# Designing a minibinder against citrate lyase holo-[acyl-carrier protein] synthase

Target, citrate lyase holo-[acyl-carrier protein] synthase from Fusibacter: MRLETLLEYREIKADVIQSLVSIDTRTVLVIRVNIPGPDKRTRWALKLFDEAVRSVESSFESQLIAYEAVTFRLEERVEPVEYVHILYVDLEPNDVKLRCVQIEESHSIGRIFDLDVYDEKGQSLTRAHLGLGIRKCYLCDRPAYECARGRVHALSELELFLISKAEGL

Starting minibinder: NSAREERIRFLETQLNGFQRLLKVVEKHIAKLEAEKPKSDKDRKEQEKKLKKDRNVKAFLEDEVKETKEELAKAKQ

Here is the predicted structure of the unmutated complex.
């Protein structure tokens, strides 16, 4: 994968989110799953992603007014891009974020989910913004960023855990 | 068989998602083009937003084209 292509993907995704918040003042919810390693489009990753989407749809029901489902993809010679689902939600941004954190903490595999909420100014809401605790690793109770940064868990251990959870769905 | 059918459904969902997102971006471009800037500052800001949106539109058009090609291959 070319570094410029990955940066271009990130810029395009950010610009899409900005376009969405510019045309409509509704809250934007971006659904992803935290898949380690370079291959993010495996069948088991898709199952985990679909469960994240289902959990959000079940929680918000009719409050999902505009519904966009996208998968950003680069060409074969570059790193695969992630599964992404983008929604408008007819609730205030703080209420959406609170419910997203509740999903992430209460669902049996919710620590794998990555539910990002953007307000009408295009700003990403954080757990700290709501006075909530930090995101934790889905394999242990350490902060997720510490486990990722320190490579506390082997990639194979992370993948086996995720595959096991996907098979249970 | 089943794997082929799953890939077709996935690609159809992806195509629909990109097409809907493209419509949102096109609507935003039309809204920006209809706005009459009241100052040089407003005009420059409008031009920046249009440039970003046109980049996003071009990206989405490429993704729609590629998804249609893959869908056609999967249905063969």
């Amino acid at each position: 994968m070319r570094l410029e292509t990955l940066l271009e993907y990130r810029e395009i995704k950010a610009d899409v989110i900005q376009s969405l918040v510019s045309i409509d003042t509704r809250t934007v919810l971006v659904i992803r799953v935290n898949i380690p390693g370079p291959d993010k489009r495996t069948r088991w990753a898709l199952k985990l992603f679909d469960e994240a989407v289902r959990s959000v749809e079940s929680s918000f029901e009719s409050q999902l007014i505009a519904y966009e489902a996208v998968t950003f993809r680069l060409e074969e010679r570059v790193e695969p891009v992630e599964y992404v689902h983008i929604l408008y939600v007819d609730l205030e941004p703080n209420d959406v974020k609170l419910r997203c954190v509740q999903i992430e903490e209460s669902h049996s595999i919710g620590r794998i989910f990555d539910l990002d909420v953007y307000d009408e100014k295009g700003q990403s809401l954080t757990r700290a913004h709501l006075g909530l605790g930090i995101r934790k690793c889905y394999l242990c109770d350490r902060p997720a960023y510490e486990c990722a940064r320190g490579r506390v868990h082997a990639l194979s251990e992370l993948e086996l855990f995720l595959i096991s959870k996907a098979e249970g769905l | 068989n089943s794997a082929r059918e799953e890939r077709i459904r996935f690609l159809e969902t992806q195509l629909n998602g990109f097409q809907r997102l493209l419509k949102v971006v096109e609507k935003h471009i039309a809204k920006l083009e209809a706005e009459k800037p009241k100052s040089d500052k407003d005009r420059k800001e409008q031009e920046k937003k249009l440039k970003k949106d046109r980049n996003v539109k071009a990206f989405l058009e490429d993704e729609v084209k590629e998804t249609k090609e893959e869908l056609a291959k999967a249905k063969q």

All structures and effects on binding described here were computed from predictions of the interface, not measured.

1. E6Q/H28R/K49A/K52S was expected to be a much weaker binder than the starting design, which remained the reference. Binder His28, in the first helix, had rested against target Ser22 and Ile23, and binder Lys52, in the second, against target Asp15. Positions 6 and 49 had made little or no contact. The mutant could not be placed reliably, so no single substitution could be blamed.

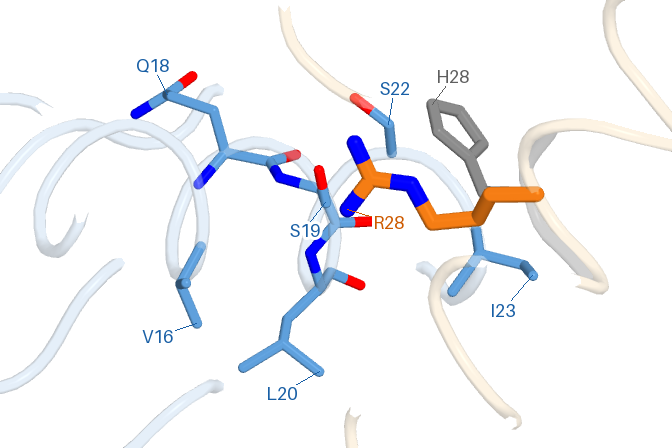
H28R overlaid on the earlier pose near target Ser22 and Ile23, with the old side chain gray, the new one orange and target residues blue. These views use one predicted model apiece and draw its polar contacts as dashes; some don't hold up in repeat predictions, and the text doesn't count them.

2. Q14S/V24M/F59W/E63M increased predicted affinity and became the reference. Binder Val24 had touched only target Leu20, whereas the longer methionine also reached Ile23, Val70 and Tyr88, plausibly filling a hydrophobic patch between helix and sheet. Binder Ser14 hydrogen-bonded to the target's Arg73 backbone, replacing glutamine's contact with Thr71. Binder Trp59 kept target Ile12 and exchanged Phe72 for Leu74, while Met63 stayed peripheral. The gain belonged to the set as a whole.

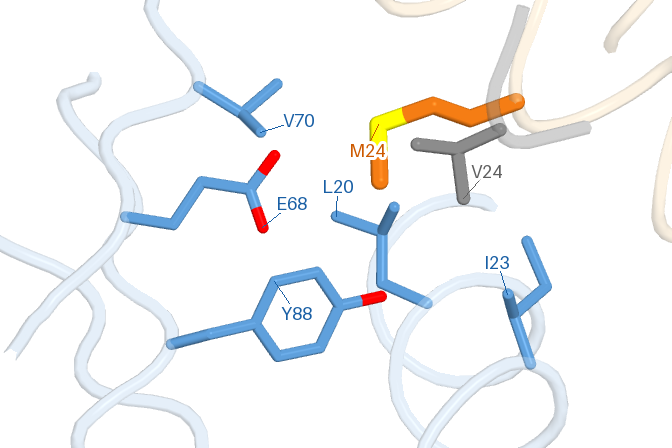
V24M with target Leu20, Ile23, Val70 and Tyr88.

3. F10M/L21K was predicted to be strongly deleterious. In the binder's first helix, Phe10 had lain against target Arg73, Glu75 and Tyr83, and Leu21 against Val16, Leu20, Val70 and Phe72. No dependable pose emerged. Burying a lysine among those nonpolar side chains was probably costly, although the lost aromatic ring may also have mattered.

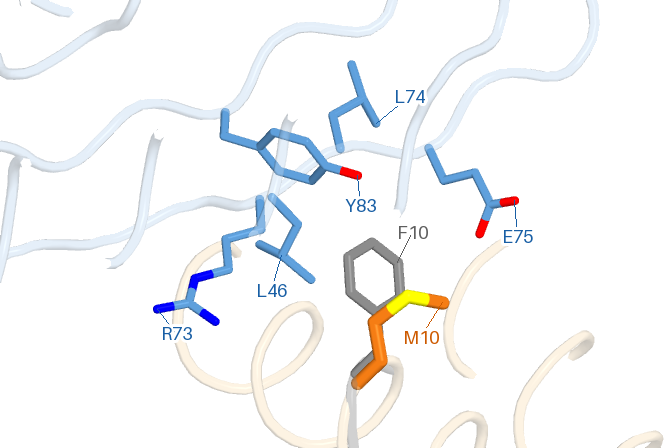
F10M overlaid on the earlier pose, with target Arg73, Glu75 and Tyr83.

4. With R7Y/M24V, the modelled interaction got weaker. Binder Arg7 had formed a salt bridge with target Glu75, which tyrosine could not replace. Binder Val24 retained target Leu20 and Ile23 but no longer reached Val70 or Tyr88, consistent with a need for length there. The pose shifted, and binder Ser14 lost its hydrogen bond.

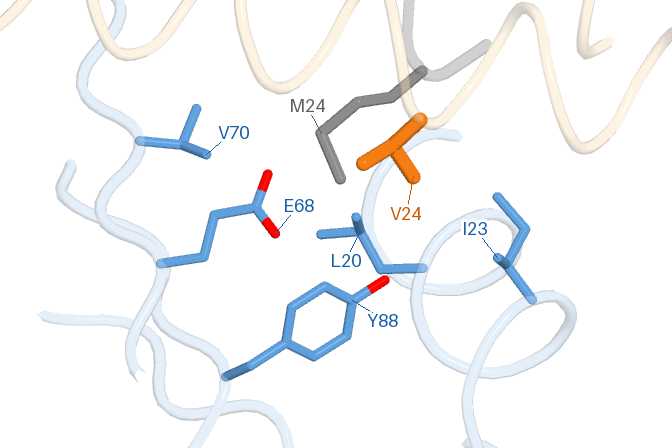
M24V with target Leu20, Ile23, Val70 and Tyr88.

5. Predicted affinity fell sharply for F18E/M24F. Binder Phe18, in the first helix, had covered target Phe72 and Leu74, and the mutant had no trustworthy placement. Phenylalanine preserved the nonpolar character of position 24, so a carboxylate facing a hydrophobic surface at position 18 seemed the likelier cause.

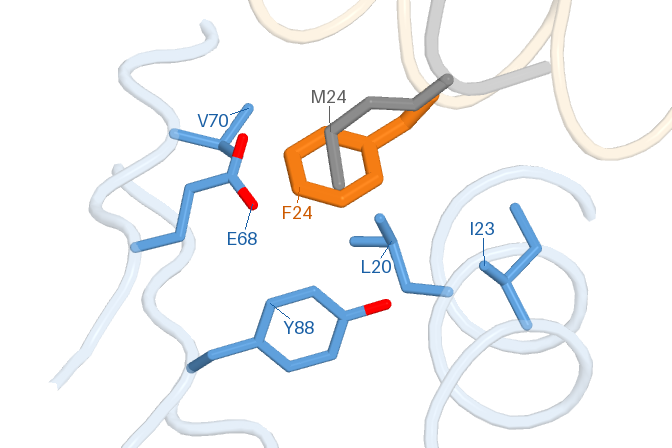
M24F with target Leu20, Ile23, Val70 and Tyr88.

6. F10M/M24F was expected to be a far weaker binder. Binder Met10 only grazed target Leu46 and Tyr83, where phenylalanine had made steady contacts. Binder Phe24 kept target Leu20, Ile23 and Tyr88 but lost Val70, and the pose shifted. A flexible methionine was perhaps a poor substitute for the broad ring at position 10.

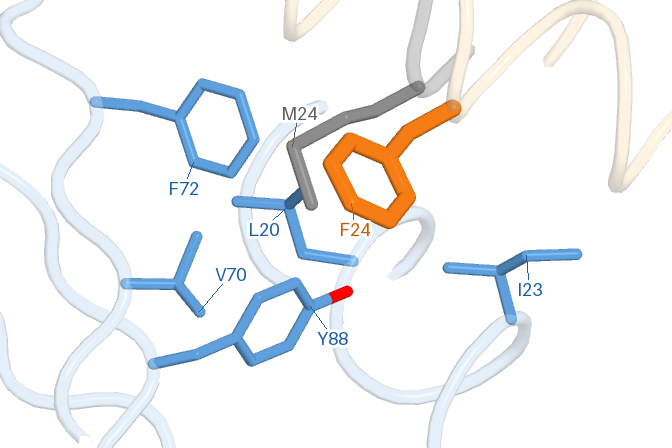
M24F with target Leu20, Ile23, Phe72 and Tyr88.

7. E6F/F10D/S14A/F18D greatly weakened the modelled interaction. In a shifted pose, binder Phe6 traded a salt bridge with target Arg43 for packing against Arg43 and Leu46. Binder Asp10 paired with target Arg41, Ala14 touched Thr71, and Asp18 hardly engaged the target's strand. The new contacts apparently could not repay the replacement of both interface phenylalanines with small, charged residues.

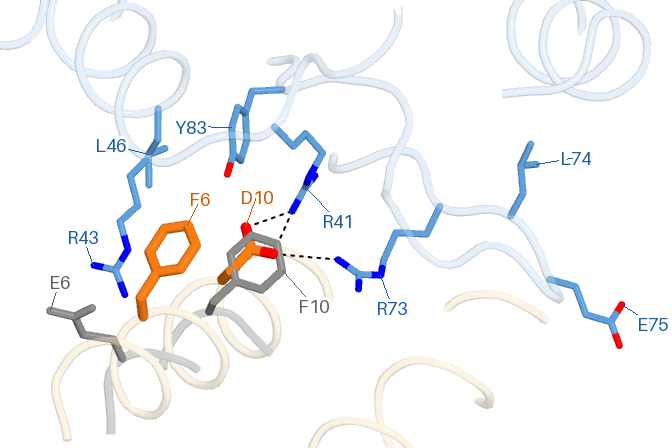
F10D and E6F with target Arg41, Arg43, Leu46 and Tyr83.

8. R20M/M24F was predicted to be neutral, and the reference was kept. Binder Met20 gave up arginine's salt bridge to target Glu68 and its hydrogen bond to the Ala69 backbone. Binder Phe24 met the same partners as methionine had, and His28 gained a hydrogen bond to target Ser19. This tolerance of Phe24 suggested that F18E and F10M had driven the losses in mutants 5 and 6.

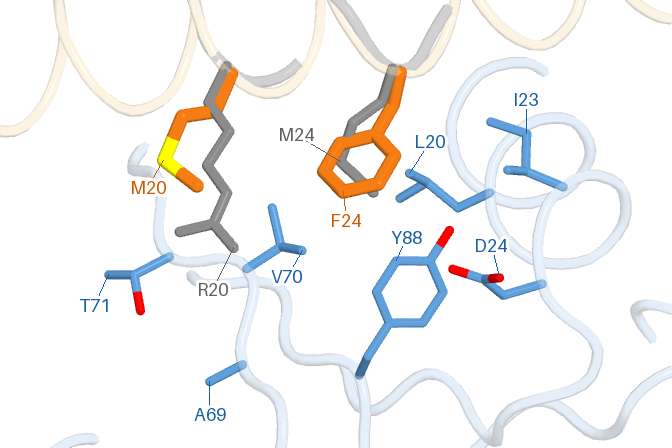
M24F and R20M with target Leu20, Ile23, Ala69, Val70 and Tyr88.

9. H28N/W59F decreased predicted affinity. Binder Asn28 hydrogen-bonded to target Ser22 and still touched Ile23, while Phe59, in the second helix, added target Phe72 to Ile12 and Leu74. These local contacts did not explain the decrease. Elsewhere, binder Phe10 lost target Glu75 and binder Leu21 lost target Phe72, so the smaller side chains may have subtly altered the overall fit.

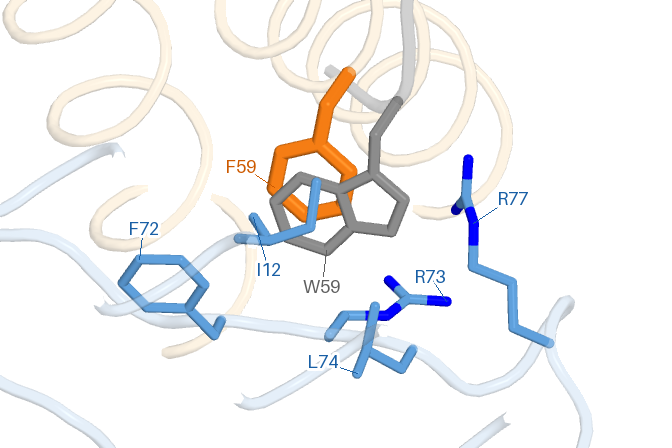
W59F with target Ile12, Phe72 and Leu74.

10. R20M/H28S/K31H/W59M was expected to bind much more weakly, and its position on the target was uncertain. Binder Met20 had been tolerated in mutant 8, and Lys31 had merely brushed target Ser22. Suspicion therefore fell on removing the rings of binder His28 and Trp59, which had contacted opposite ends of the target helix running from Ile12 to Ile23.

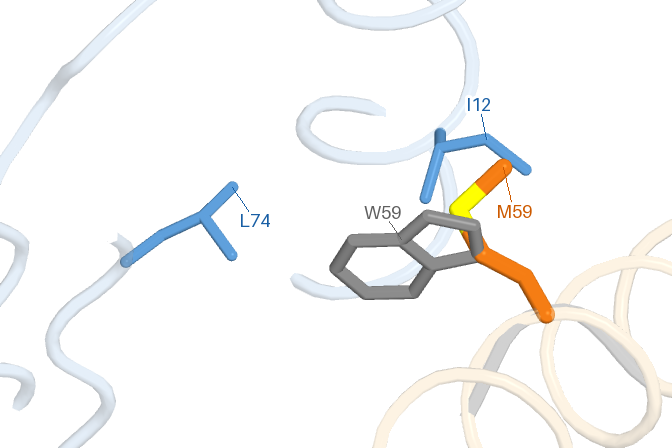
W59M overlaid on the earlier pose, with target Ile12 and Leu74.

11. T13I/F18Q was predicted to be deleterious. Binder Thr13 had leaned on target Arg73, but isoleucine found no steady partner. Binder Gln18 left target Phe72 and Leu74 and only skimmed Arg73, and the polar bonds from binder Arg7 and Ser14 disappeared. Like glutamate and aspartate, a neutral amide seemed ill suited to this hydrophobic site.

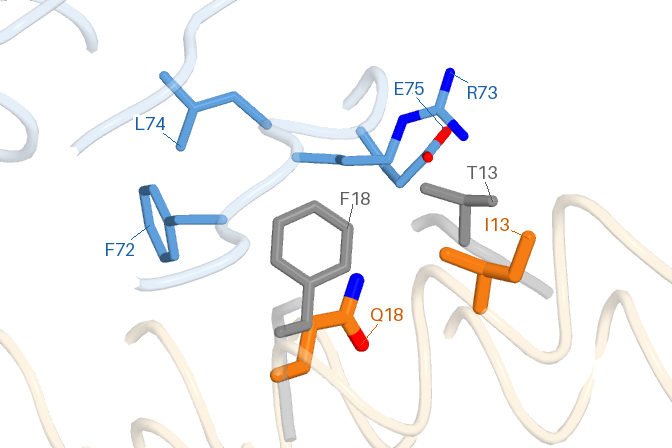
F18Q and T13I with target Phe72, Arg73 and Leu74.

12. For H28Q/V56Y, the modelled interaction got weaker. Binder Val56, in the second helix, had fitted against target Asp15 and Val16. The mutant adopted a different pose, with Tyr56 against target Thr42 and Trp44 and hydrogen-bonded to Glu159, and Gln28 far from its old partners. Tyrosine may have been too bulky for the original site.

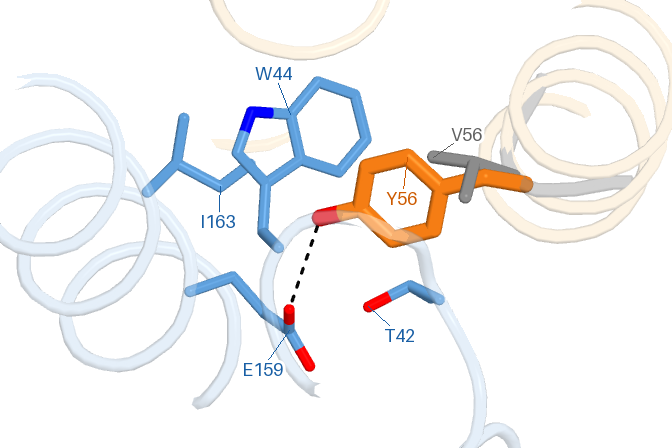
V56Y with target Thr42, Trp44 and Glu159, the old binder overlaid on the new pose.

13. E6L/M24Q/H28K/K52R caused a large drop in predicted affinity and left no reliable pose. Glutamine brought a polar group to binder position 24, which had faced the hydrophobic patch around target Leu20, and lysine replaced the His28 ring beside target Ile23. Either was a plausible cause. The effects of changing binder Glu6, near target Arg43, and Lys52, near Asp15, could not be separated.

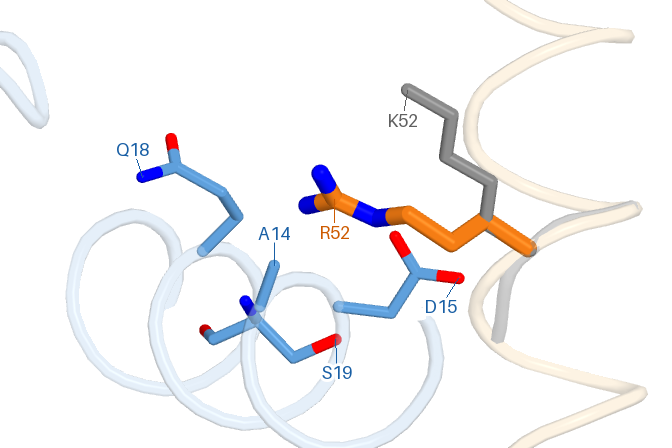
K52R overlaid on the earlier pose, with target Asp15, Gln18 and Ser19.

14. R7Y/S14Y/H28Y/V56Y was expected to be a weaker binder. It settled in a different pose, with binder Tyr14 against target Leu3, Leu6 and Leu7, Tyr28 against Ala154, and Tyr56 against Gly37, Pro38 and Leu155. The original contacts of all the substituted positions were gone. Both mutants carrying Tyr56 had relocated, supporting the idea that this position had little spare room.

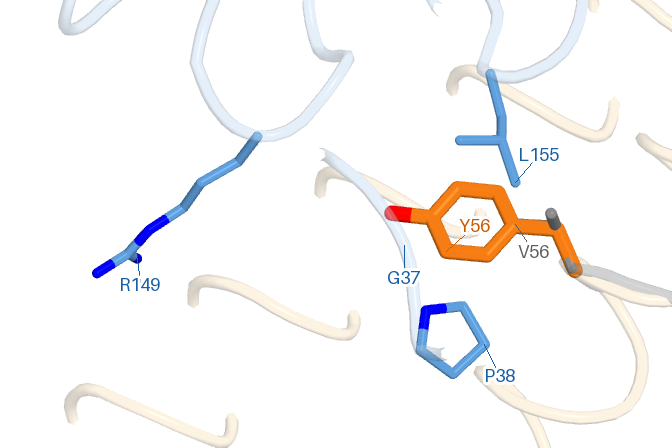
V56Y with target Gly37, Pro38 and Leu155, the old binder overlaid on the new pose.

15. E6L/L21F was predicted to be beneficial and became the reference. Binder Leu6 gave up the salt bridge to target Arg43 and settled against Leu46 and Lys47 on the same helix. Binder Phe21 kept target Val16 and Leu20 but left Val70 and Phe72. As the pose shifted, binder Arg9 paired with target Asp50, while Arg7 and Ser14 lost their polar bonds. Those bonds were apparently dispensable, perhaps offset by better nonpolar packing.

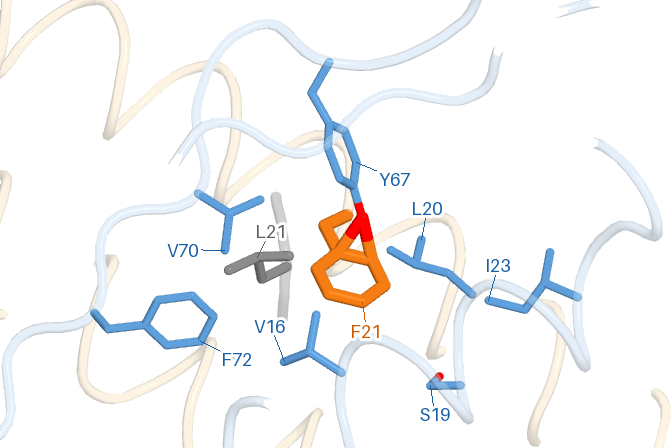
L21F with target Val16, Leu20, Val70 and Phe72.

16. Predicted affinity increased with K27E/K52I, which was carried forward as the reference. Binder Lys52 had by then only brushed target Asp15 and Gln18, whereas isoleucine packed against both and against Ser19. A compact, branched side chain may have fitted this helical surface better despite its polarity. Neither residue at binder position 27 made steady contact, though an electrostatic contribution remained possible. Binder Glu70 also gained a salt bridge with target Arg73.

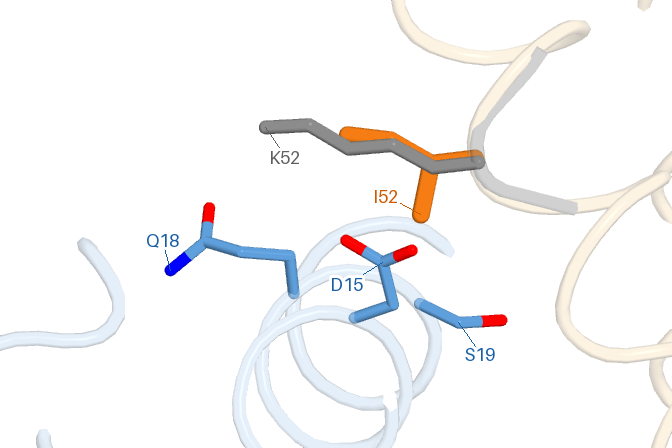
K52I with target Asp15, Gln18 and Ser19.

17. T13K/E66D left predicted affinity essentially unchanged and was not retained. Binder Thr13 had rested on target Tyr67, while lysine made only glancing contacts with Val53, Glu57 and Ala69. Binder position 66 stayed marginally in touch with target Arg73. Both positions seemed to tolerate these changes.

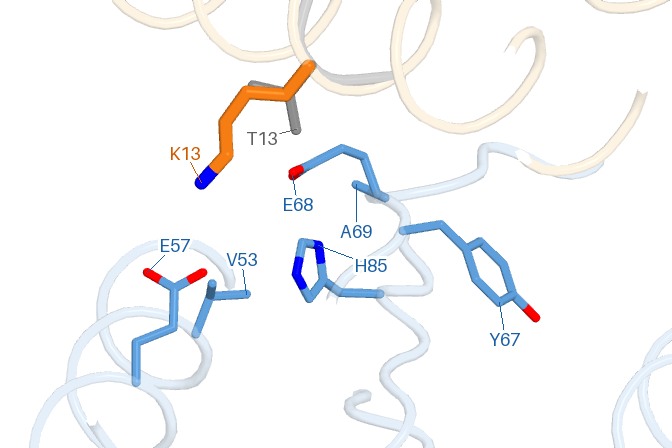
T13K with target Val53, Glu57, Tyr67 and Ala69.

18. R20E/D53K made the modelled interaction far weaker, with no credible pose. Binder Arg20 had lightly touched the target strand at Ile65 to Tyr67, and Asp53 had hydrogen-bonded to target Ser19. Since methionine had been tolerated at position 20, losing arginine was an unlikely explanation by itself. A negative charge near target Glu68, or disruption of the Ser19 bond, was more plausible.

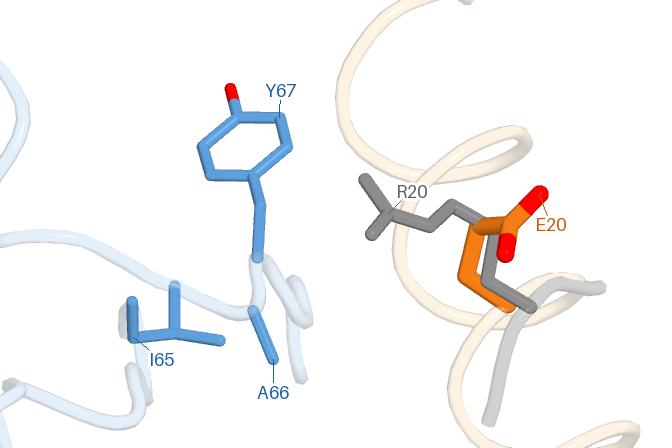
R20E overlaid on the earlier pose, with target Ile65, Ala66 and Tyr67.

The best design was mutant 16, which carried E6L/Q14S/L21F/V24M/K27E/K52I/F59W/E63M. It had a confidently modelled interface and was expected to be a much stronger binder than the starting design.

Final sequence: NSARELRIRFLETSLNGFQRFLKMVEEHIAKLEAEKPKSDKDRKEQEKKLKIDRNVKAWLEDMVKETKEELAKAKQ

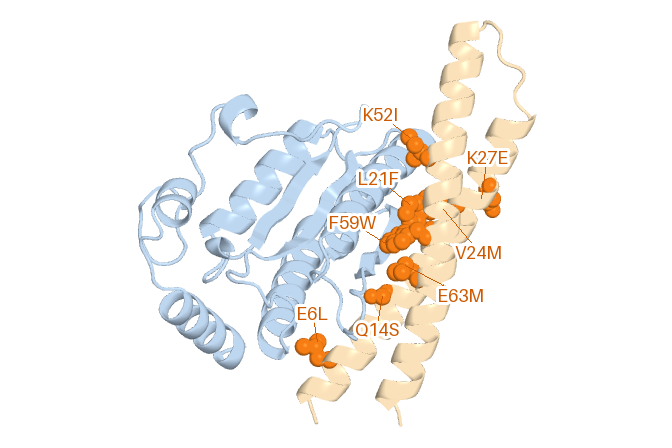
The final complex, with the target pale blue, the binder pale orange and side chains that differ from the start as orange spheres.

The predictions favored a largely hydrophobic face on the binder's first helix: Leu6 against target Leu46 and Lys47, aromatic Phe10 against Leu46, Phe49 and Tyr83, Phe18 against Ala69 and Val70, and Phe21 against Val16 and Leu20. Position 24 suited a large nonpolar residue, methionine or phenylalanine, reaching target Ile23 and Tyr88. Binder His28 met target Ser22 and Ile23, and every mutant replacing it was predicted to bind more weakly, though always alongside other substitutions.

On the second helix, the predictions favored compact Ile52 and Val56 along the target helix around Asp15, and a large aromatic, Trp59, over Ile12, Val16, Val70 and Phe72. Polar contacts completed the interface, joining binder Asp53 to target Ser19, Asn55 to Asp15, and Glu70 to Arg73. The predictions argued against polar or charged residues at binder positions 10, 18, 21 and 24, methionine at 10, tyrosine at 56, and the paired charge reversals at 20 and 53.